# Minibinder variants against a Mycobacteriales tail assembly chaperone

Target, the tail assembly chaperone from Mycobacteriales: MTEKFHYTVGKKKITLPRFGNLPFGVIRKIRKLDEVEQLFTLFELVLDNDPDTLAIIDTMEQEAVQELIVAWQKDSGVTVGESEESADS

Starting binder: NNLSYLELMFIADQFSTMVILILANAPSDEIAEDLIEEMIDSLLKKVKDPKIAIEIFENAMKAAYEILGPRVKDSLKRIRRRFYRKLRAQ

A model of the two together, with the target as the first chain:
């Protein structure tokens, strides 16, 4: 069973697969794109014909999208039971 | 390139995201490091100010270590070596 990442934007919910459990083909498809296209294509590939969730993301300011991405990464990157935000930043 | 502050912030965020995506999902450290080297090339083409490029790069390294933990420490050391070699060659 694959756990999903759940995130709240205002009163709406976004559901994504785990950041650390994405197919390598996602990386292959987006790595040569310009930065803006990388981000949009990442969400499109991951959300696989989920236009409602994509529409929610499209309404978000850049700072909010970055917060979503950081939360998504932290949820998947801490699979061994420790949450590590205490590292030097 | 004449990049605005907002464009630089977006490049920085996307660079960090892709570094972490690659390190988390690539089938080996060597593949991850080679792919990230491609991203370093792209970064240095777009961000000509070396102080800004260093800031973007090092913030991504810190974020990767923070999120992925000590298991990426050796990979990040090798990636830093590649970055500074390329930066000096510019």
């Amino acid at each position: 069973m694959t756990e999903k990442f759940h995130y709240t934007v205002g009163k709406k919910k976004i559901t994504l697969p785990r950041f650390g459990n994405l197919p390598f083909g996602v990386i292959r498809k987006i790595r040569k794109l310009d930065e803006v296209e990388q981000l949009f294509t990442l969400f499109e590939l991951v959300l696989d014909n989920d236009p409602d969730t994509l529409a929610i993301i499209d309404t978000m300011e850049q700072e909010a999208v970055q917060e979503l991405i950081v939360a998504w990464q932290k949820d998947s990157g801490v699979t061994v039971g420790e949450s590590e935000e205490s590292a030097d930043s | 390139n004449n990049l605005s502050y907002l464009e630089l912030m977006f490049i920085a965020d996307q660079f960090s995201t892709m570094v972490i995506l690659i390190l988390a999902n690539a089938p080996s450290d060597e593949i991850a490091e080679d792919l990230i080297e491609e991203m370093i090339d792209s970064l240095l083409k777009k961000v000509k100010d070396p102080k800004i490029a260093i800031e973007i790069f090092e913030n991504a390294m810190k974020a990767a270590y923070e999120i992925l933990g000590p298991r990426v420490k050796d990979s990040l050391k090798r990636i830093r070596r590649r970055f500074y070699r390329k930066l000096r060659a510019q």

All structures and outcomes here were predicted by computation, and none was measured in an experiment.

## 1. E38Y

Binder Glu38, on helix 2, formed a salt bridge with target Arg31. E38Y was predicted to be a setback from the starting sequence, the first working design. The mutant could not be placed reliably, perhaps because neutral tyrosine gave up the charge pairing.

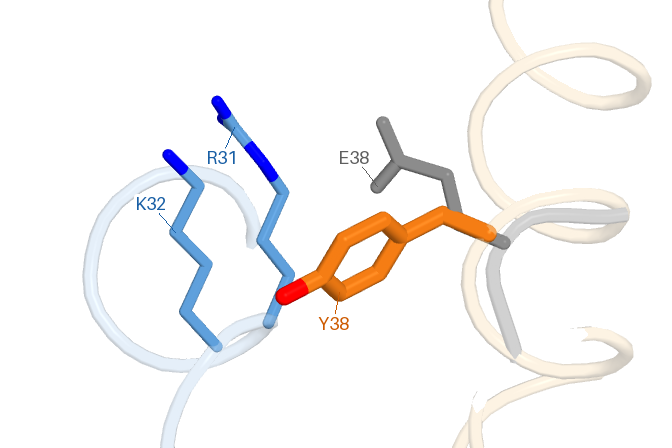
E38Y beside target Arg31 and Lys32, with the old side chain gray, the new one orange and target residues blue. Dashes in these pictures mark polar contacts in a single prediction; only those that persist from model to model count as bonds in the text.

## 2. Q14H

Binder Gln14, on helix 1, rested against target Glu35. In predicted binding, Q14H was a step backward from the working design. No dependable pose emerged; a rigid ring may have fitted less well than glutamine's flexible amide.

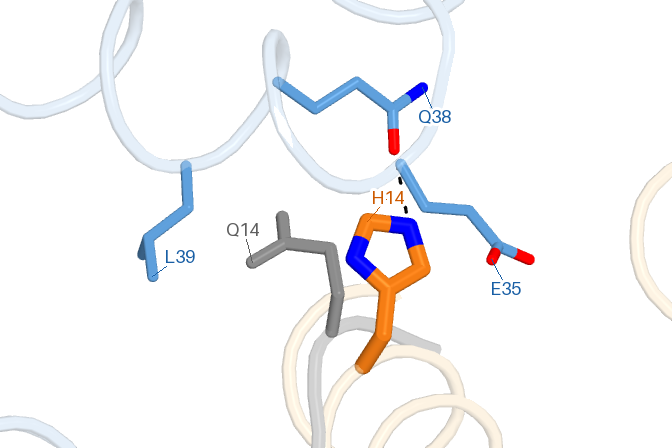
Q14H with target Glu35, Gln38 and Leu39.

## 3. I20H

Binder Ile20, on helix 1, packed against target Phe19 and Gln73. With I20H in place, the modelled binder underperformed the working design. Its placement was uncertain, but polar histidine was plausibly a poorer partner for the phenyl ring.

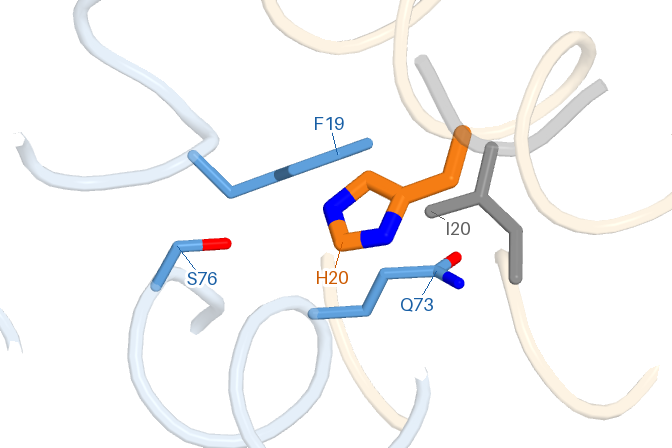
I20H with target Phe19, Gln73 and Ser76.

## 4. E38D

E38D shortened the binder side chain paired with target Arg31 while keeping its charge. Predicted engagement of the target waned, and the contacts were unresolved. Together with E38Y, this suggested that the salt bridge needed both charge and reach.

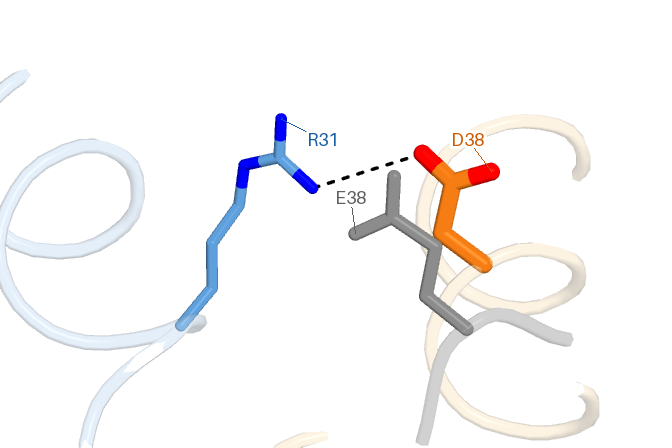
E38D with target Arg31.

## 5. I20Y

I20Y put a phenol ring where the binder's isoleucine had met target Phe19 and Gln73. Predicted affinity declined steeply from the working design, with no trustworthy pose. Both rings tried here fared poorly, hinting at a space better suited to a compact aliphatic group.

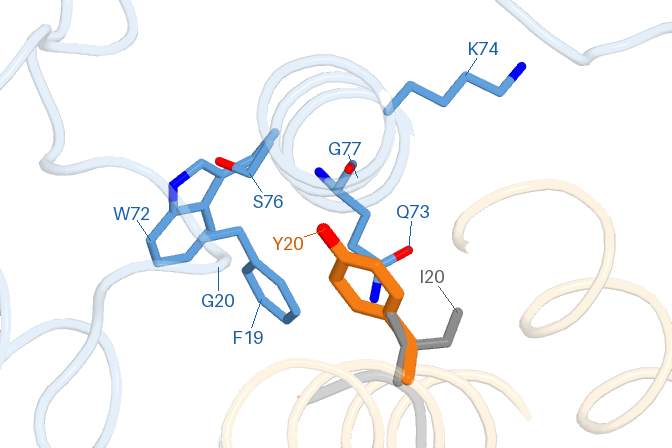
I20Y laid onto the earlier design's pose, with target residues including Phe19, Trp72 and Gln73.

## 6. I11K/P27L

Binder Ile11, on helix 1, touched target Glu35, and binder Pro27, in the following loop, touched target Phe24. Once I11K/P27L was introduced, the binder was expected to hold the target far more loosely. Its position was unclear. Losing proline may have slackened the loop, but either substitution could have been responsible.

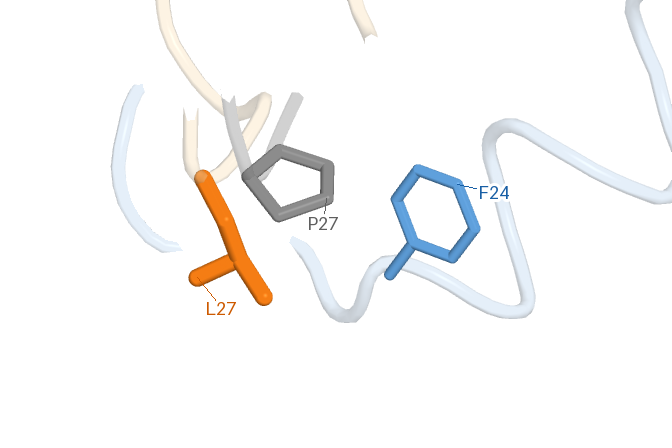
P27L with target Phe24.

## 7. F10L

Binder Phe10, on helix 1, lay against target Glu35, Val36, Leu39 and Gln62. By prediction, F10L was likely a wash, and it was not kept. Leucine retained the Glu35 and Val36 contacts, suggesting that the ring's further packing added little.

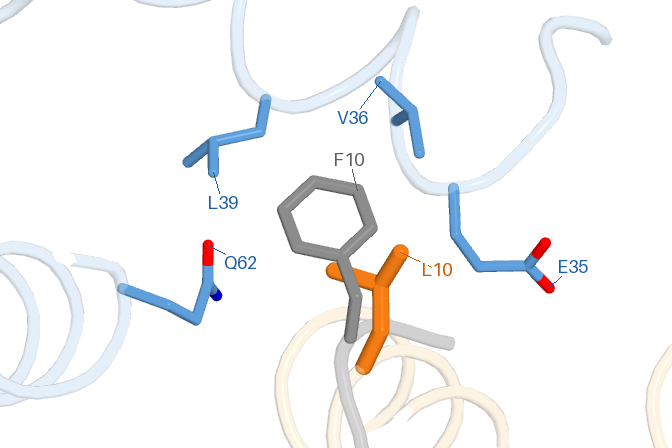
F10L with target Glu35, Val36, Leu39 and Gln62.

## 8. L6K/Q14Y

On binder helix 1, Leu6 had no consistent target contact, while Gln14 met target Glu35. In computed binding, L6K/Q14Y was a long step backward from the working design. No reliable complex emerged. Tyrosine may have crowded the interface, or lysine may have disturbed the binder itself.

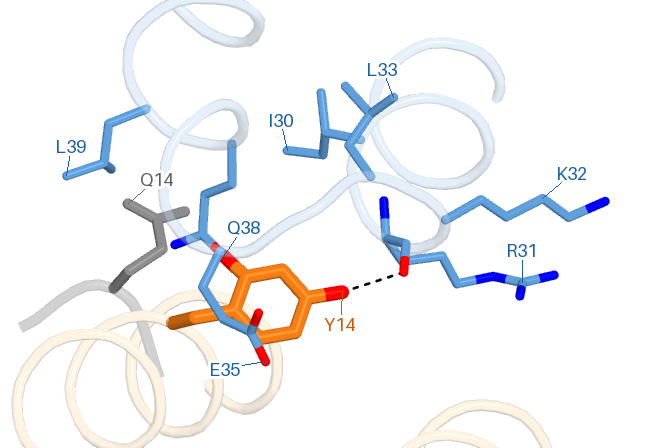
Q14Y with target residues including Arg31, Glu35, Gln38 and Leu39.

## 9. I11N/E38D

I11N/E38D altered the binder's packing against target Glu35 and its salt bridge to target Arg31. With both in place, the mutant was predicted to fall far short of the working design, and its pose was doubtful. E38D alone had cost less, so asparagine, a poor helix former, probably added a penalty.

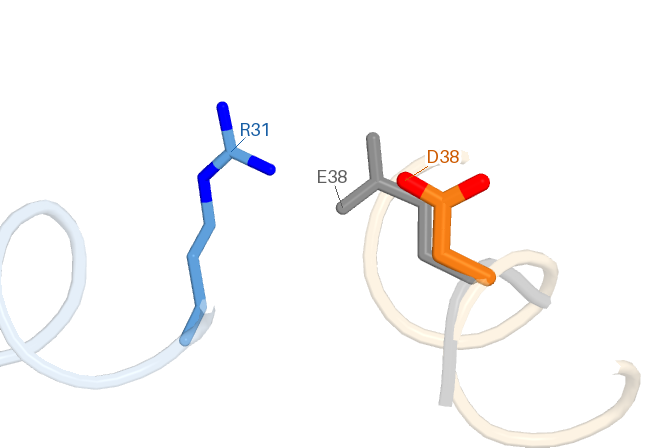
The E38D substitution of the pair, with target Arg31.

## 10. I11H

I11H replaced only the binder isoleucine lying against target Glu35. Modelled engagement weakened, leaving the starting sequence as the working design. The new contacts could not be assigned; histidine may have packed less well along the glutamate's nonpolar stem.

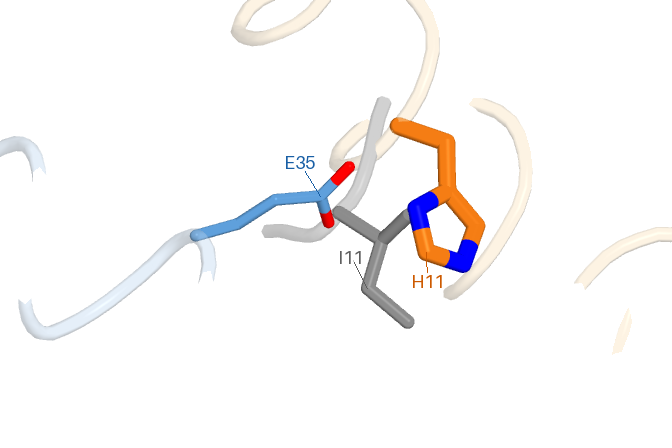
I11H with target Glu35.

## 11. T17N

Binder Thr17, on helix 1, touched target Phe19. Predicted affinity improved greatly with T17N, and this mutant became the working design. Asn17 hydrogen-bonded to target Gln66 and Gln73, while binder Ala24 gained contact with Phe19. An amide can both donate and accept hydrogen bonds, which likely suited the glutamines, and the target's ring stayed covered.

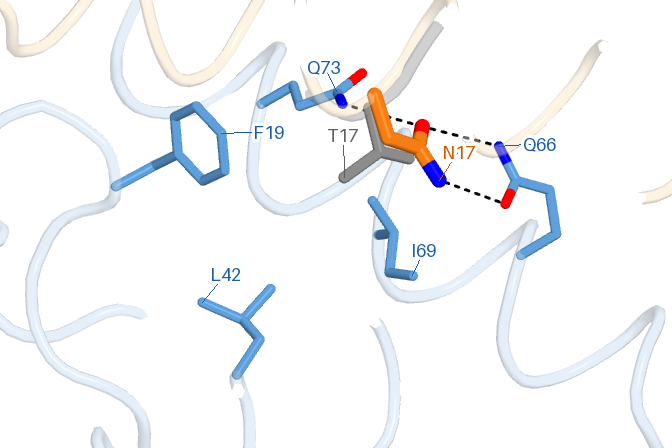
T17N with target Phe19, Leu42, Gln66, Ile69 and Gln73.

## 12. Q14L

Q14L made the binder side chain next to target Glu35 nonpolar. Once it was added to the T17N design, the binder was predicted to bind far more loosely, without a credible pose. Since leucine is close to glutamine in size, the position seemed to need the amide, beyond simply excluding rings.

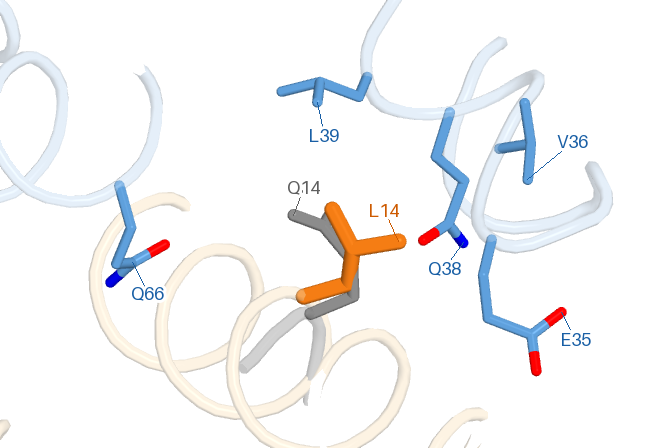
Q14L with target residues including Glu35, Gln38 and Leu39.

## 13. S42K

Binder Ser42, on helix 2, had no lasting contact with the target. S42K was a predicted improvement and joined T17N in the working design. Lys42 hydrogen-bonded to the backbone of target Arg31 and Leu33, although binder Ile11 lost contact with target Glu35. Lysine's length probably let it reach carbonyls exposed where a target helix gave way to a loop.

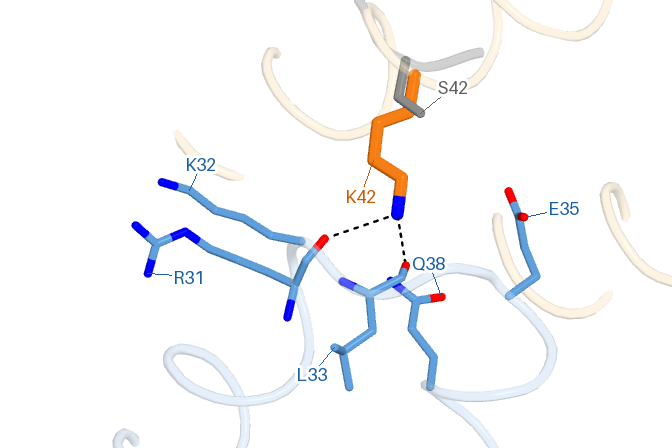
S42K with target Arg31, Lys32, Leu33, Glu35 and Gln38.

## 14. Q14F/K46R

Binder Gln14 touched target Glu35, and Lys46, on binder helix 2, formed salt bridges with target Asp34 and Glu35. For predicted binding, Q14F/K46R was a large step backward from the working design. The complex was poorly defined. Earlier results at position 14 cast suspicion on phenylalanine, but arginine was never tested alone.

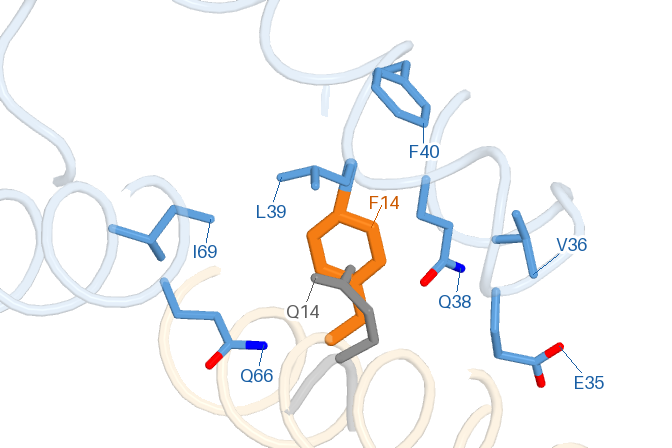
Q14F with target residues including Glu35, Gln38, Leu39 and Gln66.

## 15. F10Y/M39Q

Binder Phe10 contacted target Glu35, Val36, Leu39 and Gln62, while Met39, on binder helix 2, leaned on target Arg31. With F10Y/M39Q in place, the modelled binder outperformed the working design, and both substitutions were carried forward.

Tyr10 kept the Val36 and Gln62 packing and hydrogen-bonded to Gln62, and Gln39 bonded to the Arg31 backbone. Binder Ile11 regained target Glu35, and binder Glu38 picked up target Lys32. Either new hydrogen bond could have helped, as the substitutions were not separated.

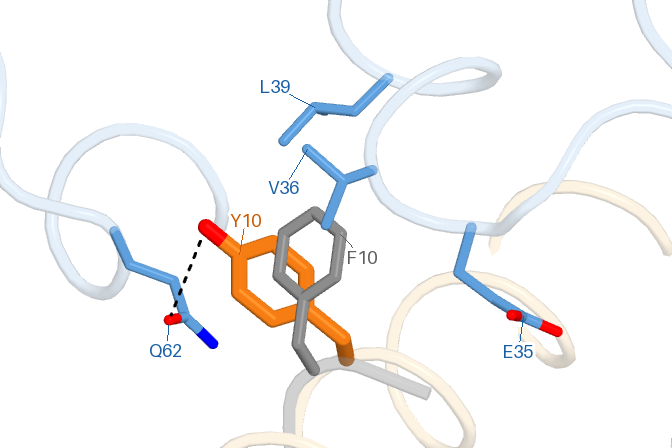
F10Y with target Glu35, Val36, Leu39 and Gln62.

## 16. Q39H

Q39H replaced the binder glutamine bonded to the backbone of target Arg31. Computed engagement waned sharply, so glutamine stayed. His39 lay against Arg31 and hydrogen-bonded to target Gln38 instead. Binder Tyr10 lost its bond to target Gln62, and binder Ile11 and Glu38 lost their packing against target Glu35 and Arg31, respectively. These scattered losses suggested that the ring shifted how the binder sat.

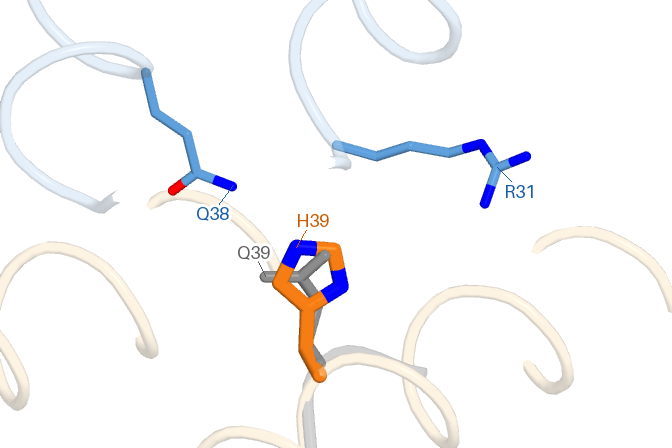
Q39H with target Arg31 and Gln38.

## 17. I31E

Binder Ile31, on helix 2, packed against target Phe24. Predicted affinity with I31E showed no real departure from the working design, which was retained. Glu31 only grazed Phe24, and binder Asn25 and Glu38 lost packing against target Leu22 and Arg31, respectively. The contacts did not explain why this cost so little.

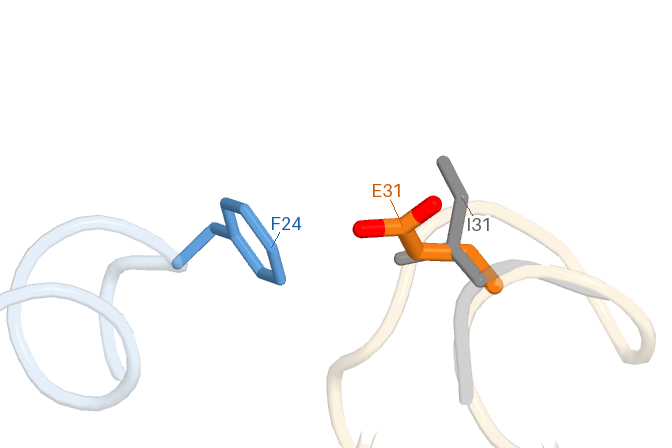
I31E with target Phe24.

## Final design and target preferences

The best design was mutant 15, which carried F10Y/T17N/M39Q/S42K. It was predicted to bind far better than the starting sequence, and its interface was modelled with confidence.

Final binder: NNLSYLELMYIADQFSNMVILILANAPSDEIAEDLIEEQIDKLLKKVKDPKIAIEIFENAMKAAYEILGPRVKDSLKRIRRRFYRKLRAQ

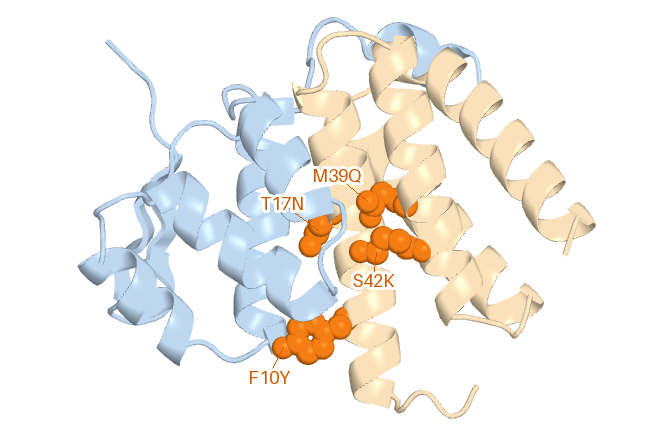
The whole final complex, with the target pale blue, the binder pale orange and side chains that differ from the start as orange spheres.

The predictions favored nonpolar packing combined with well-placed polar side chains. Binder Met18, Ile20, Leu21, Ile22, Ala24, Pro27 and Leu35 covered target Phe19, Phe24, Ile27 and Ile30. Amides along binder helix 1 supplied hydrogen bonds: Gln14 to target Gln38, Asn25 to the target backbone at Phe19 and Leu22, and Asn17, the largest predicted gain, to target Gln66 and Gln73.

On binder helix 2, the models preferred long polar side chains. Glu38 paired with target Arg31, and Lys46 with target Asp34 and Glu35, while Gln39 and Lys42 reached the target backbone at Arg31 and Leu33, respectively. Binder Tyr10 was favored together with Gln39, and the binder tolerated leucine at position 10 and glutamate at 31.

The predictions argued against replacing binder Gln14, putting rings at position 20, shortening or neutralizing Glu38, and placing histidine at 11 or 39. Most of those mutants lacked a reliable pose, so the preferences were clearer than their structural causes.